Editing a nanobody against an Asp23/Gls24 family protein

The target is an Asp23/Gls24 family envelope stress response protein from Actinomycetes: MAEQPGKQQTATPADIVAEAVGSVPGVAGLHSGMFGEVGTYLPGRRVSGVRLSEGVTEVHVTLHFGAPVRQTAAQIRDVVATMVGGRVDVTVEDVVAPGYELDTEGSSRA

The starting nanobody, numbered sequentially along its chain: QVQLVESGGGLVQAGGSLRLSCAASGSISSLLIMGWYRQAPGKQRELVAAIALNGITKYADSVKGRFTLSRDNAKNTVYLQMNSLKPEDTAVYYCNVWTWGDYWGQGTQVTVSS

Computed backbone of the complex, before any changes:
Amino acid sequence: MAEQPGKQQTATPADIVAEAVGSVPGVAGLHSGMFGEVGTYLPGRRVSGVRLSEGVTEVHVTLHFGAPVRQTAAQIRDVVATMVGGRVDVTVEDVVAPGYELDTEGSSRA
Amino acid sequence: QVQLVESGGGLVQAGGSLRLSCAASGSISSLLIMGWYRQAPGKQRELVAAIALNGITKYADSVKGRFTLSRDNAKNTVYLQMNSLKPEDTAVYYCNVWTWGDYWGQGTQVTVSS
Repeated sequence: MAEQPGKQQTATPADIVAEAVGSVPGVAGLHSGMFGEVGTYLPGRRVSGVRLSEGVTEVHVTLHFGAPVRQTAAQIRDVVATMVGGRVDVTVEDVVAPGYELDTEGSSRA
Repeated sequence: QVQLVESGGGLVQAGGSLRLSCAASGSISSLLIMGWYRQAPGKQRELVAAIALNGITKYADSVKGRFTLSRDNAKNTVYLQMNSLKPEDTAVYYCNVWTWGDYWGQGTQVTVSS
């Protein structure tokens, strides 16, 4: 018999938030914290860098080098707040230096 | 606190279309995320599509381009237009509403015959 419907935690809120955050210009990715401690644990998987508490969404990100940090964080806050409401806490954990996402041969442009 | 009324399921030929509807009532001051999950026999319940309050929408890869999710905030109703149905889409479809906790419909059977 399949799992009964009811008040079960689903992946949808954390997944939707993570996808929207990852699409903000300047965001290199979600960041799970130095020891992997930030995320939403789900059956059989985990959404890194997003933690949902009633009324508060925490988002931890890595930005691309050169991204305007304050402006990017504000854009993240706005997107998430319009999706799920409440307070949104954005933490920029890291900045990815040029070349980490590119082959050394392909890194000649700004 | 939130009651969900599902409609639109049934039997359809492969390549056909169905439109699922789910209307929410009760204590509905903040219906943050609405959508649909499905569960086929012997499989885990999976996300089909979900739409946030601001219209941002997520689809399962298996349904992208074939299914369209929309919501009418004035009616607290979410719609799933399912086109180009395949036998693999056969499942019980559950309406879901998330507002700092999950509410589920009773499920509606969708059967796609070849």

All structures and binding effects here come from computed models of the complex, not from measurements.

Trial 1 makes p.Asn54Val in CDR2 of the starting design, which is the first template. It comes out far behind in the prediction. The binder's Asn54 hydrogen-bonds to target Thr82 and rests against Thr82 and Met83, near the end of a helix. With valine, the model cannot place the nanobody reliably. Valine is similar in size, but it branches close to the backbone and its side chain cannot hydrogen-bond, so the loss may reflect both shape and polarity.

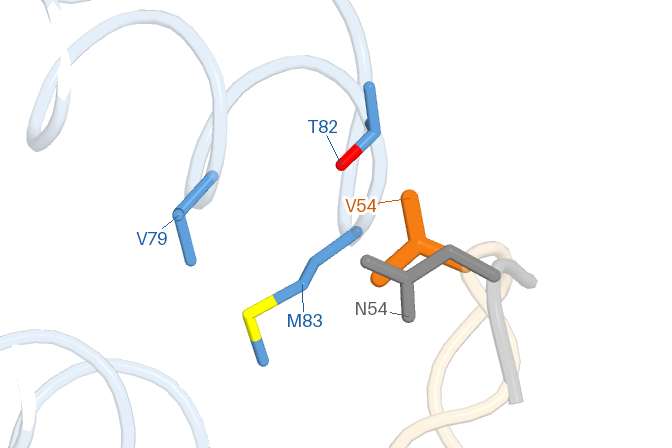
The p.Asn54Val variant laid onto the earlier design's pose, with the old side chain in gray, the new one in orange, and target Val79, Thr82 and Met83 in blue. The close-ups each come from a single predicted structure, whose polar contacts are dashed; only those that persist from model to model count as bonds in the text.

Trial 2 makes p.Trp100Tyr in CDR3, and the predicted effect is negative. The binder's Trp100 spreads across target Leu52, Ser53, Glu54 and Gly55, where a strand runs into a loop. The tyrosine variant has no dependable binding mode. An aromatic ring alone seems insufficient here, perhaps because the broader indole covers more of this stretch.

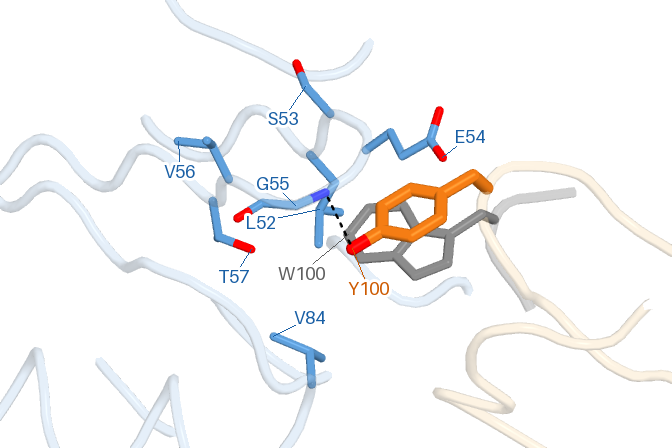
Close-up of p.Trp100Tyr with target Leu52 through Thr57 and Val84.

Trial 3, p.Ile33Lys in CDR1, is expected to reduce affinity sharply. In the template, the binder's Ile33 meets target Pro13, Ile16 and Val84, a nonpolar patch shared between two helices. The variant's placement is uncertain. A likely reason is that lysine brings a charge to a spot where none of these neighbors can compensate for it.

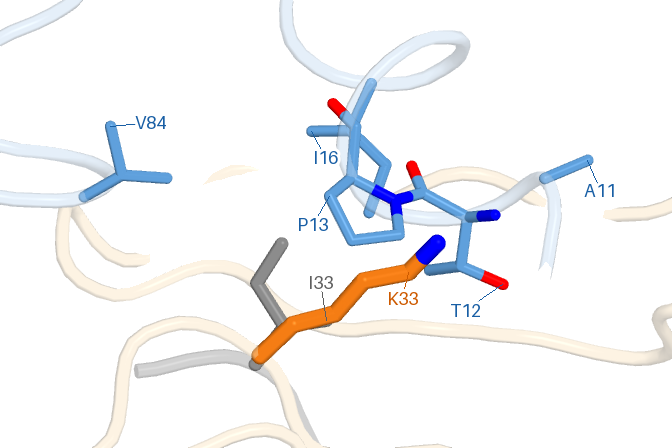
The p.Ile33Lys variant laid onto the earlier design's pose, near target Pro13, Ile16 and Val84.

Trial 4 combines p.Ala52Ile in CDR2 with p.Trp100Arg in CDR3. The predicted effect is strongly negative. The binder's small Ala52 sits against target Met83, while its Trp100 covers the target's Leu52 to Gly55, and the variant yields no trustworthy complex. Isoleucine may crowd the methionine, and arginine trades a broad ring for a flexible, charged chain. The trial cannot divide the blame between them.

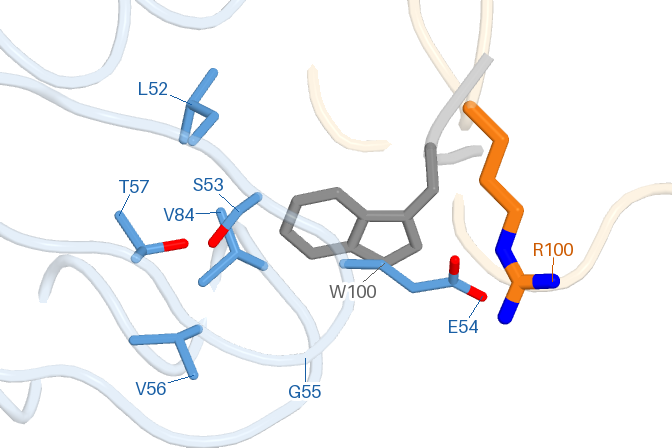
Close-up of p.Trp100Arg with target Leu52 through Thr57 and Val84.

Trial 5 makes p.Asn96Phe at the base of CDR3 and comes out ahead in the prediction. The binder's Asn96 has no consistent contact with the target, whereas phenylalanine reaches target Thr12 at the start of a helix. Elsewhere, the binder's Trp98 gains target Leu52 and its Trp100 gains target Val56, although its Ile33 loses target Ile16. The ring plausibly fills unused space and helps CDR3 settle against the target. This variant becomes the template.

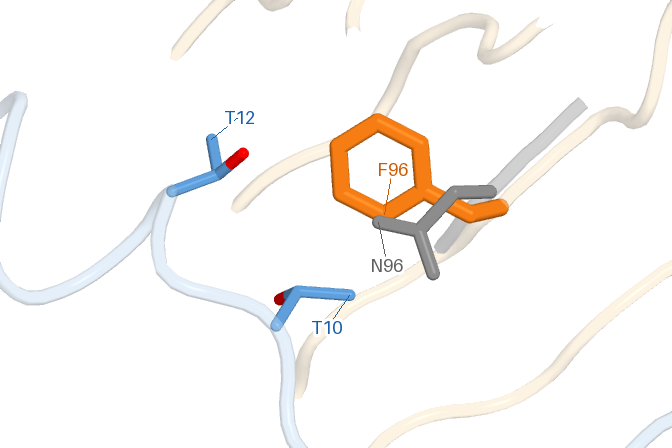
Close-up of p.Asn96Phe with target Thr10 and Thr12.

Trial 6 makes p.Ile56Phe in CDR2, which is expected to enhance affinity. In the current template, the binder's Ile56 touches target Ile16 and Met83. Phenylalanine keeps both and extends to target Glu19 and Ala20, further along the helix that carries Ile16. A longer, flat side chain appears to span the two helices more fully, and the small target alanine may leave room for it. Phe56 joins Phe96 in the template.

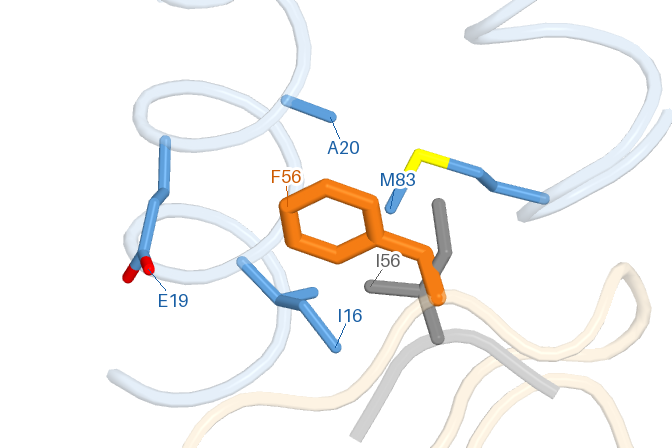
Close-up of p.Ile56Phe with target Ile16, Glu19, Ala20 and Met83.

Trial 7 makes p.Ala52Leu, and the variant falls far behind in the prediction. The binder's Ala52 is already in contact with target Met83, and with leucine there the model finds no convincing arrangement. Unlike trial 4, this isolates position 52. Both results fit a tight space where a methyl group is enough and a larger hydrophobic group pushes the partners apart.

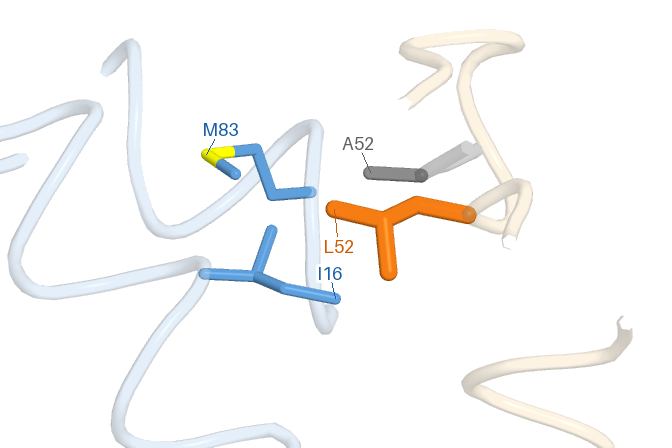
Close-up of p.Ala52Leu with target Ile16 and Met83.

Trial 8 pairs p.Leu53Gly in CDR2 with p.Trp98Leu in CDR3. Together they are expected to reduce affinity greatly. The binder's Leu53 makes a main-chain hydrogen bond with the backbone of target Met83, and its Trp98 lies against target Pro13, Leu52 and Val84. The variant cannot be positioned with confidence. Glycine could still make that bond but may loosen the loop, while leucine offers much less surface than tryptophan. Either edit, or both, could be responsible.

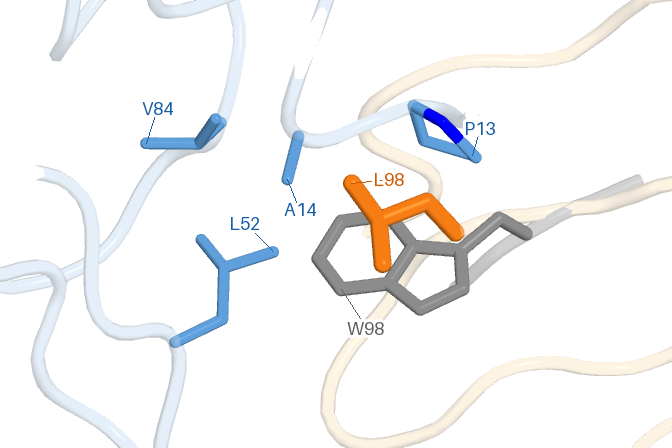
Close-up of p.Trp98Leu with target Pro13, Ala14, Leu52 and Val84.

In trial 9, p.Asn54Gln has a strongly negative predicted effect. In this template, the binder's Asn54 holds target Thr82 through both a backbone-to-backbone bond and a side-chain hydrogen bond, and also touches Met83. Glutamine keeps the amide but sets it one carbon further out, and the binding mode becomes uncertain. This suggests that the right polar group is not enough without the right reach.

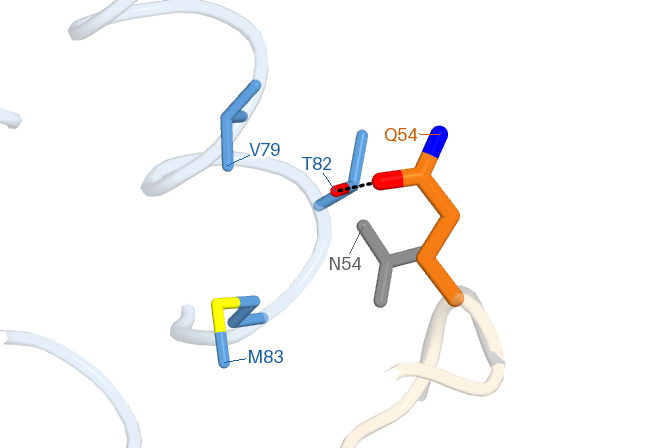
Close-up of p.Asn54Gln with target Val79, Thr82 and Met83.

Trial 10 makes p.Asn54Tyr, which comes out well behind the template in the prediction, by a large margin. No reliable complex replaces the close fit of the binder's Asn54 against target Thr82 and Met83. Tyrosine can hydrogen-bond, but its hydroxyl sits at the far end of a rigid ring, probably too distant to stand in for the short amide.

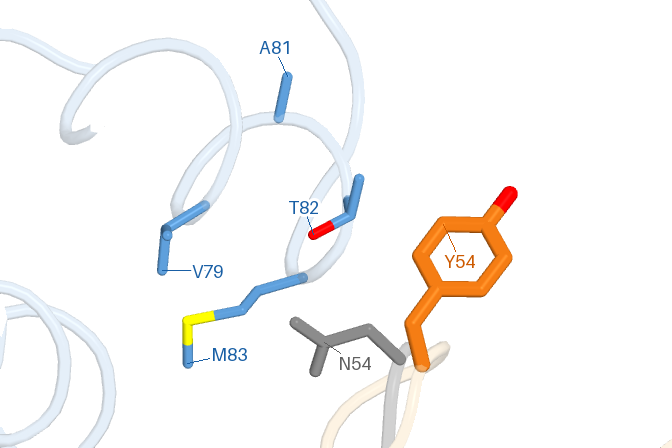
The p.Asn54Tyr variant laid onto the earlier design's pose, near target Val79, Ala81, Thr82 and Met83.

Trial 11 combines p.Leu53Phe with p.Trp100Tyr, and the predicted effect is negative. Where the binder's Leu53 has a backbone bond with target Met83, Phe53 only grazes Thr82 and Met83. The binder's Tyr100 keeps target Glu54 and adds a hydrogen bond to the backbone of target Val84, but gives up the tryptophan's contacts with Leu52, Ser53 and Gly55. The binder's Ile33 also loses target Val84, and its Asn54 loses the backbone bond to target Thr82. The new bond apparently does not repay these losses. The result agrees with trial 2 on tyrosine, while the effect of Phe53 alone remains unknown.

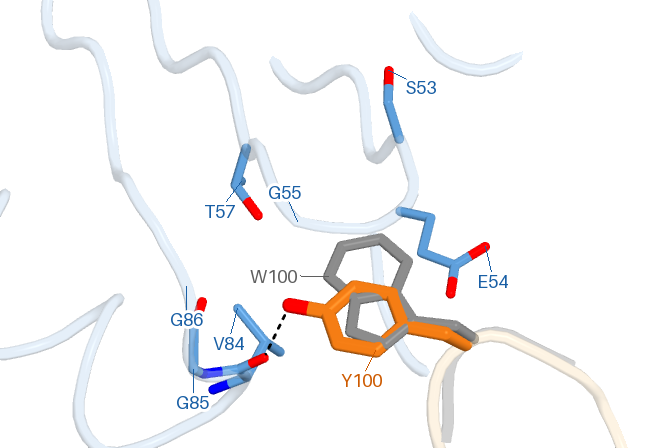
Close-up of p.Trp100Tyr with target Ser53, Glu54, Gly55 and Val84.

Trial 12, p.Asn54Arg, is expected to cut affinity substantially. The binder's Asn54 is hydrogen-bonded to target Thr82 in the template, but with arginine the model does not settle on a placement. Arginine has hydrogen-bond donors to spare, yet it is long and charged. Taken with valine, glutamine and tyrosine, it points to a site that depends on asparagine's particular geometry.

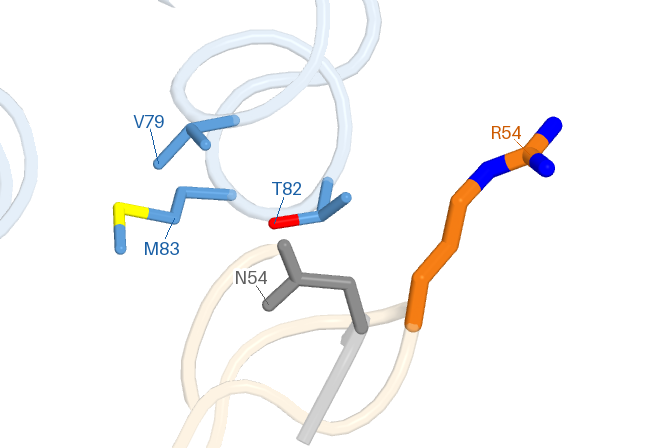
Close-up of p.Asn54Arg with target Val79, Thr82 and Met83.

Trial 13 makes p.Phe56Leu and lands far behind in the prediction. The binder's Phe56 covers target Ile16, Glu19, Ala20 and Met83, whereas the leucine variant has no well-defined binding mode. Losing the ring's reach is a plausible cause. The contacts do not explain, though, why leucine fails to hold a pose when the earlier Ile56 does.

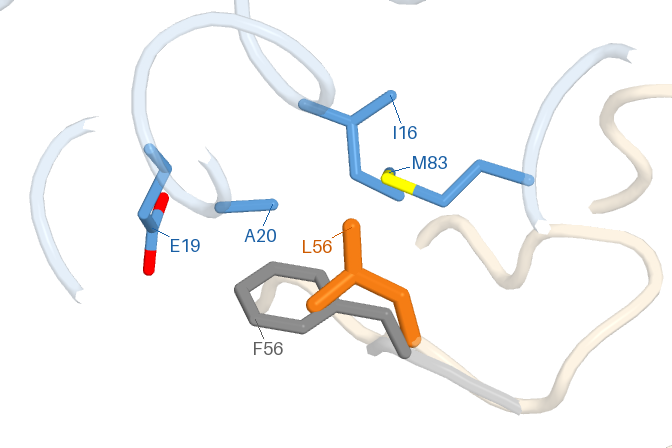
The p.Phe56Leu variant laid onto the earlier design's pose, near target Ile16, Glu19, Ala20 and Met83.

Trial 14 makes p.Ala50Leu in CDR2, with a negative predicted effect. The binder's Ala50 lightly brushes target Thr12 and Ile16, and leucine, despite its size, only skims Ile16. The binder's Trp100 gains a hydrogen bond to the backbone of target Val84. However, its Tyr37 loses target Thr10, and its Asn54 loses both the backbone bond to target Thr82 and the contact with Met83. The extra bulk seems to shift the nanobody instead of filling a cavity.

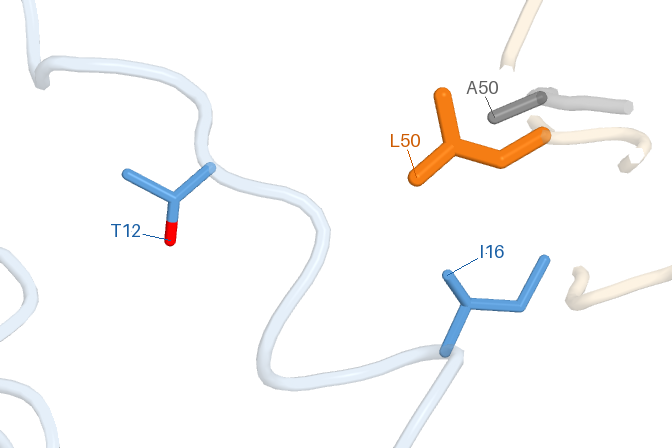
Close-up of p.Ala50Leu with target Thr12 and Ile16.

Trial 15 pairs p.Ile33Pro with p.Asn54Ser, and a large drop in affinity is expected. In the template, the binder's Ile33 touches target Pro13 and Val84, and its Asn54 bonds to target Thr82. The variant's position on the target is unresolved. Proline constrains the backbone and removes its NH group, while serine may be too short to replace the amide. Both positions have proved sensitive on their own, so neither edit can be singled out.

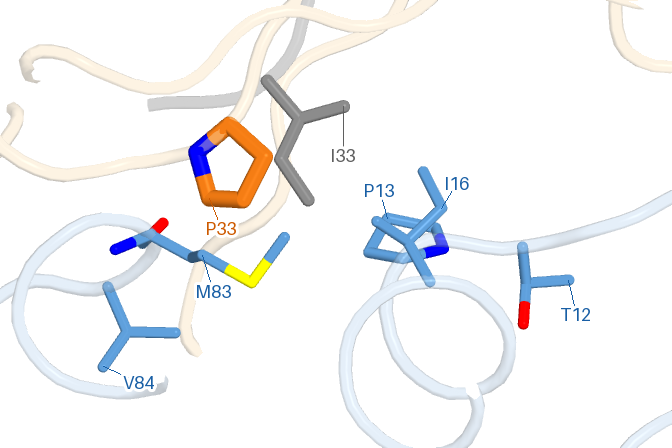
Close-up of p.Ile33Pro with target Pro13, Ile16, Met83 and Val84.

Trial 16 combines p.Ser30Ile with p.Leu32Tyr, both in CDR1. The pair comes out ahead in the prediction. Binder position 30 makes no lasting target contact as either residue. The binder's Leu32 touches target Val84, and Tyr32 keeps this while reaching Gly85 just past the helix, where the lack of a side chain may let a ring lie close. The binder's Trp100 gains a hydrogen bond to the backbone of target Val84 but loses target Glu54, and its Tyr37 loses target Thr10. Tyr32 is the more visible change, though the gain can be credited only to the pair. Both edits enter the template.

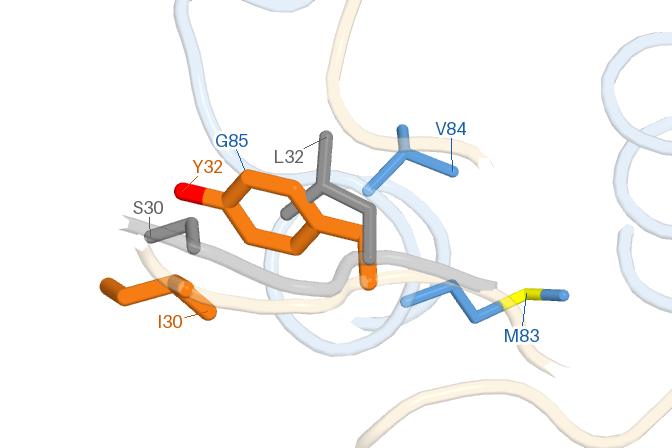
Close-up of p.Leu32Tyr and p.Ser30Ile with target Met83, Val84 and Gly85.

Trial 17 makes p.Phe96Tyr and p.Tyr103Ser in CDR3, and the predicted effect is positive. The binder's Phe96 now rests against target Thr10 and Thr12. Tyrosine keeps the Thr12 contact and forms a hydrogen bond to Thr10, in the loop leading into the helix, and the binder's framework Tyr37 regains its contact with Thr10. Neither residue at binder position 103 engages the target consistently. A ring tipped with a hydroxyl seems well matched to these threonines, although an indirect contribution from Ser103 cannot be excluded. Both edits are carried forward.

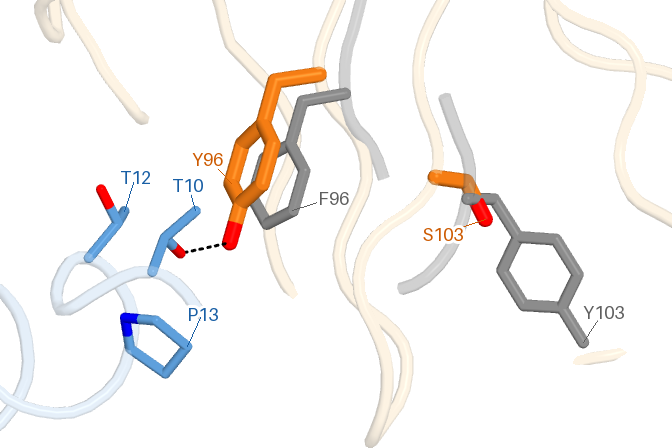
Close-up of p.Phe96Tyr and p.Tyr103Ser with target Thr10, Thr12 and Pro13.

Trial 18 makes p.Phe56Asp, which is expected to reduce affinity markedly. The binder's Phe56 lies across target Ile16, Glu19, Ala20 and Met83, and the aspartate variant gives no credible placement. Aspartate removes the ring and would put a negative charge beside nonpolar residues and the target's acidic Glu19, which probably adds to the cost.

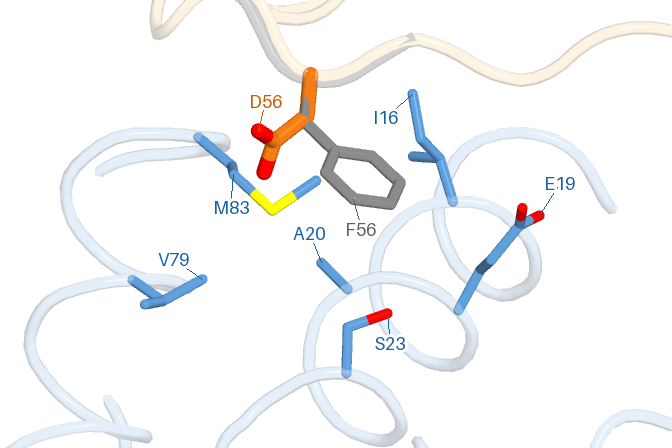
The p.Phe56Asp variant laid onto the earlier design's pose, near target Ile16, Glu19, Ala20 and Met83.

The best design overall is the template from trial 17, which carries p.Ser30Ile, p.Leu32Tyr, p.Ile56Phe, p.Asn96Tyr and p.Tyr103Ser. It comes out far ahead of the start in the prediction, and its interface is modelled with confidence.

Its sequence is: QVQLVESGGGLVQAGGSLRLSCAASGSISILYIMGWYRQAPGKQRELVAAIALNGFTKYADSVKGRFTLSRDNAKNTVYLQMNSLKPEDTAVYYCYVWTWGDSWGQGTQVTVSS

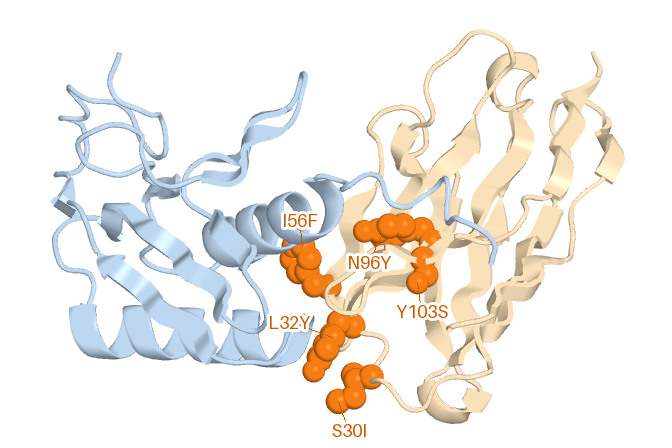
The whole final complex, with the target in pale blue, the binder in pale orange and the side chains that differ from the start as orange spheres.

Against this target, the predictions favor broad aromatic side chains over the nonpolar surface of the two helices and the nearby strand. The binder's Phe56 spans target Ile16, Glu19, Ala20 and Met83. Its Trp98 covers target Pro13, Leu52 and Val84, and its Trp100 covers the strand and loop around target Leu52 to Val56 while bonding to the Val84 backbone. The binder's nonpolar Ile33 meets target Pro13, and its Tyr32, introduced together with Ile30, reaches target Val84 and Gly85.

Around that core, the predictions favor precisely placed polar groups. Asparagine at binder position 54 suits target Thr82 better than any replacement tried, and a ring at position 96 suits target Thr12, with tyrosine adding a bond to Thr10. The binder's Tyr37, Leu47, Asp102 and Trp104 also gather around these two threonines, and its Lys58 forms a salt bridge with target Glu19, though none of these is tested by an edit.

The predictions favor keeping alanine at binder positions 50 and 52, where added bulk fares poorly. They argue against lysine at 33, aspartate or leucine at 56, swapping Trp100 for a smaller ring, and any edit that disturbs the backbone hydrogen bonds between CDR2 and target Thr82 and Met83.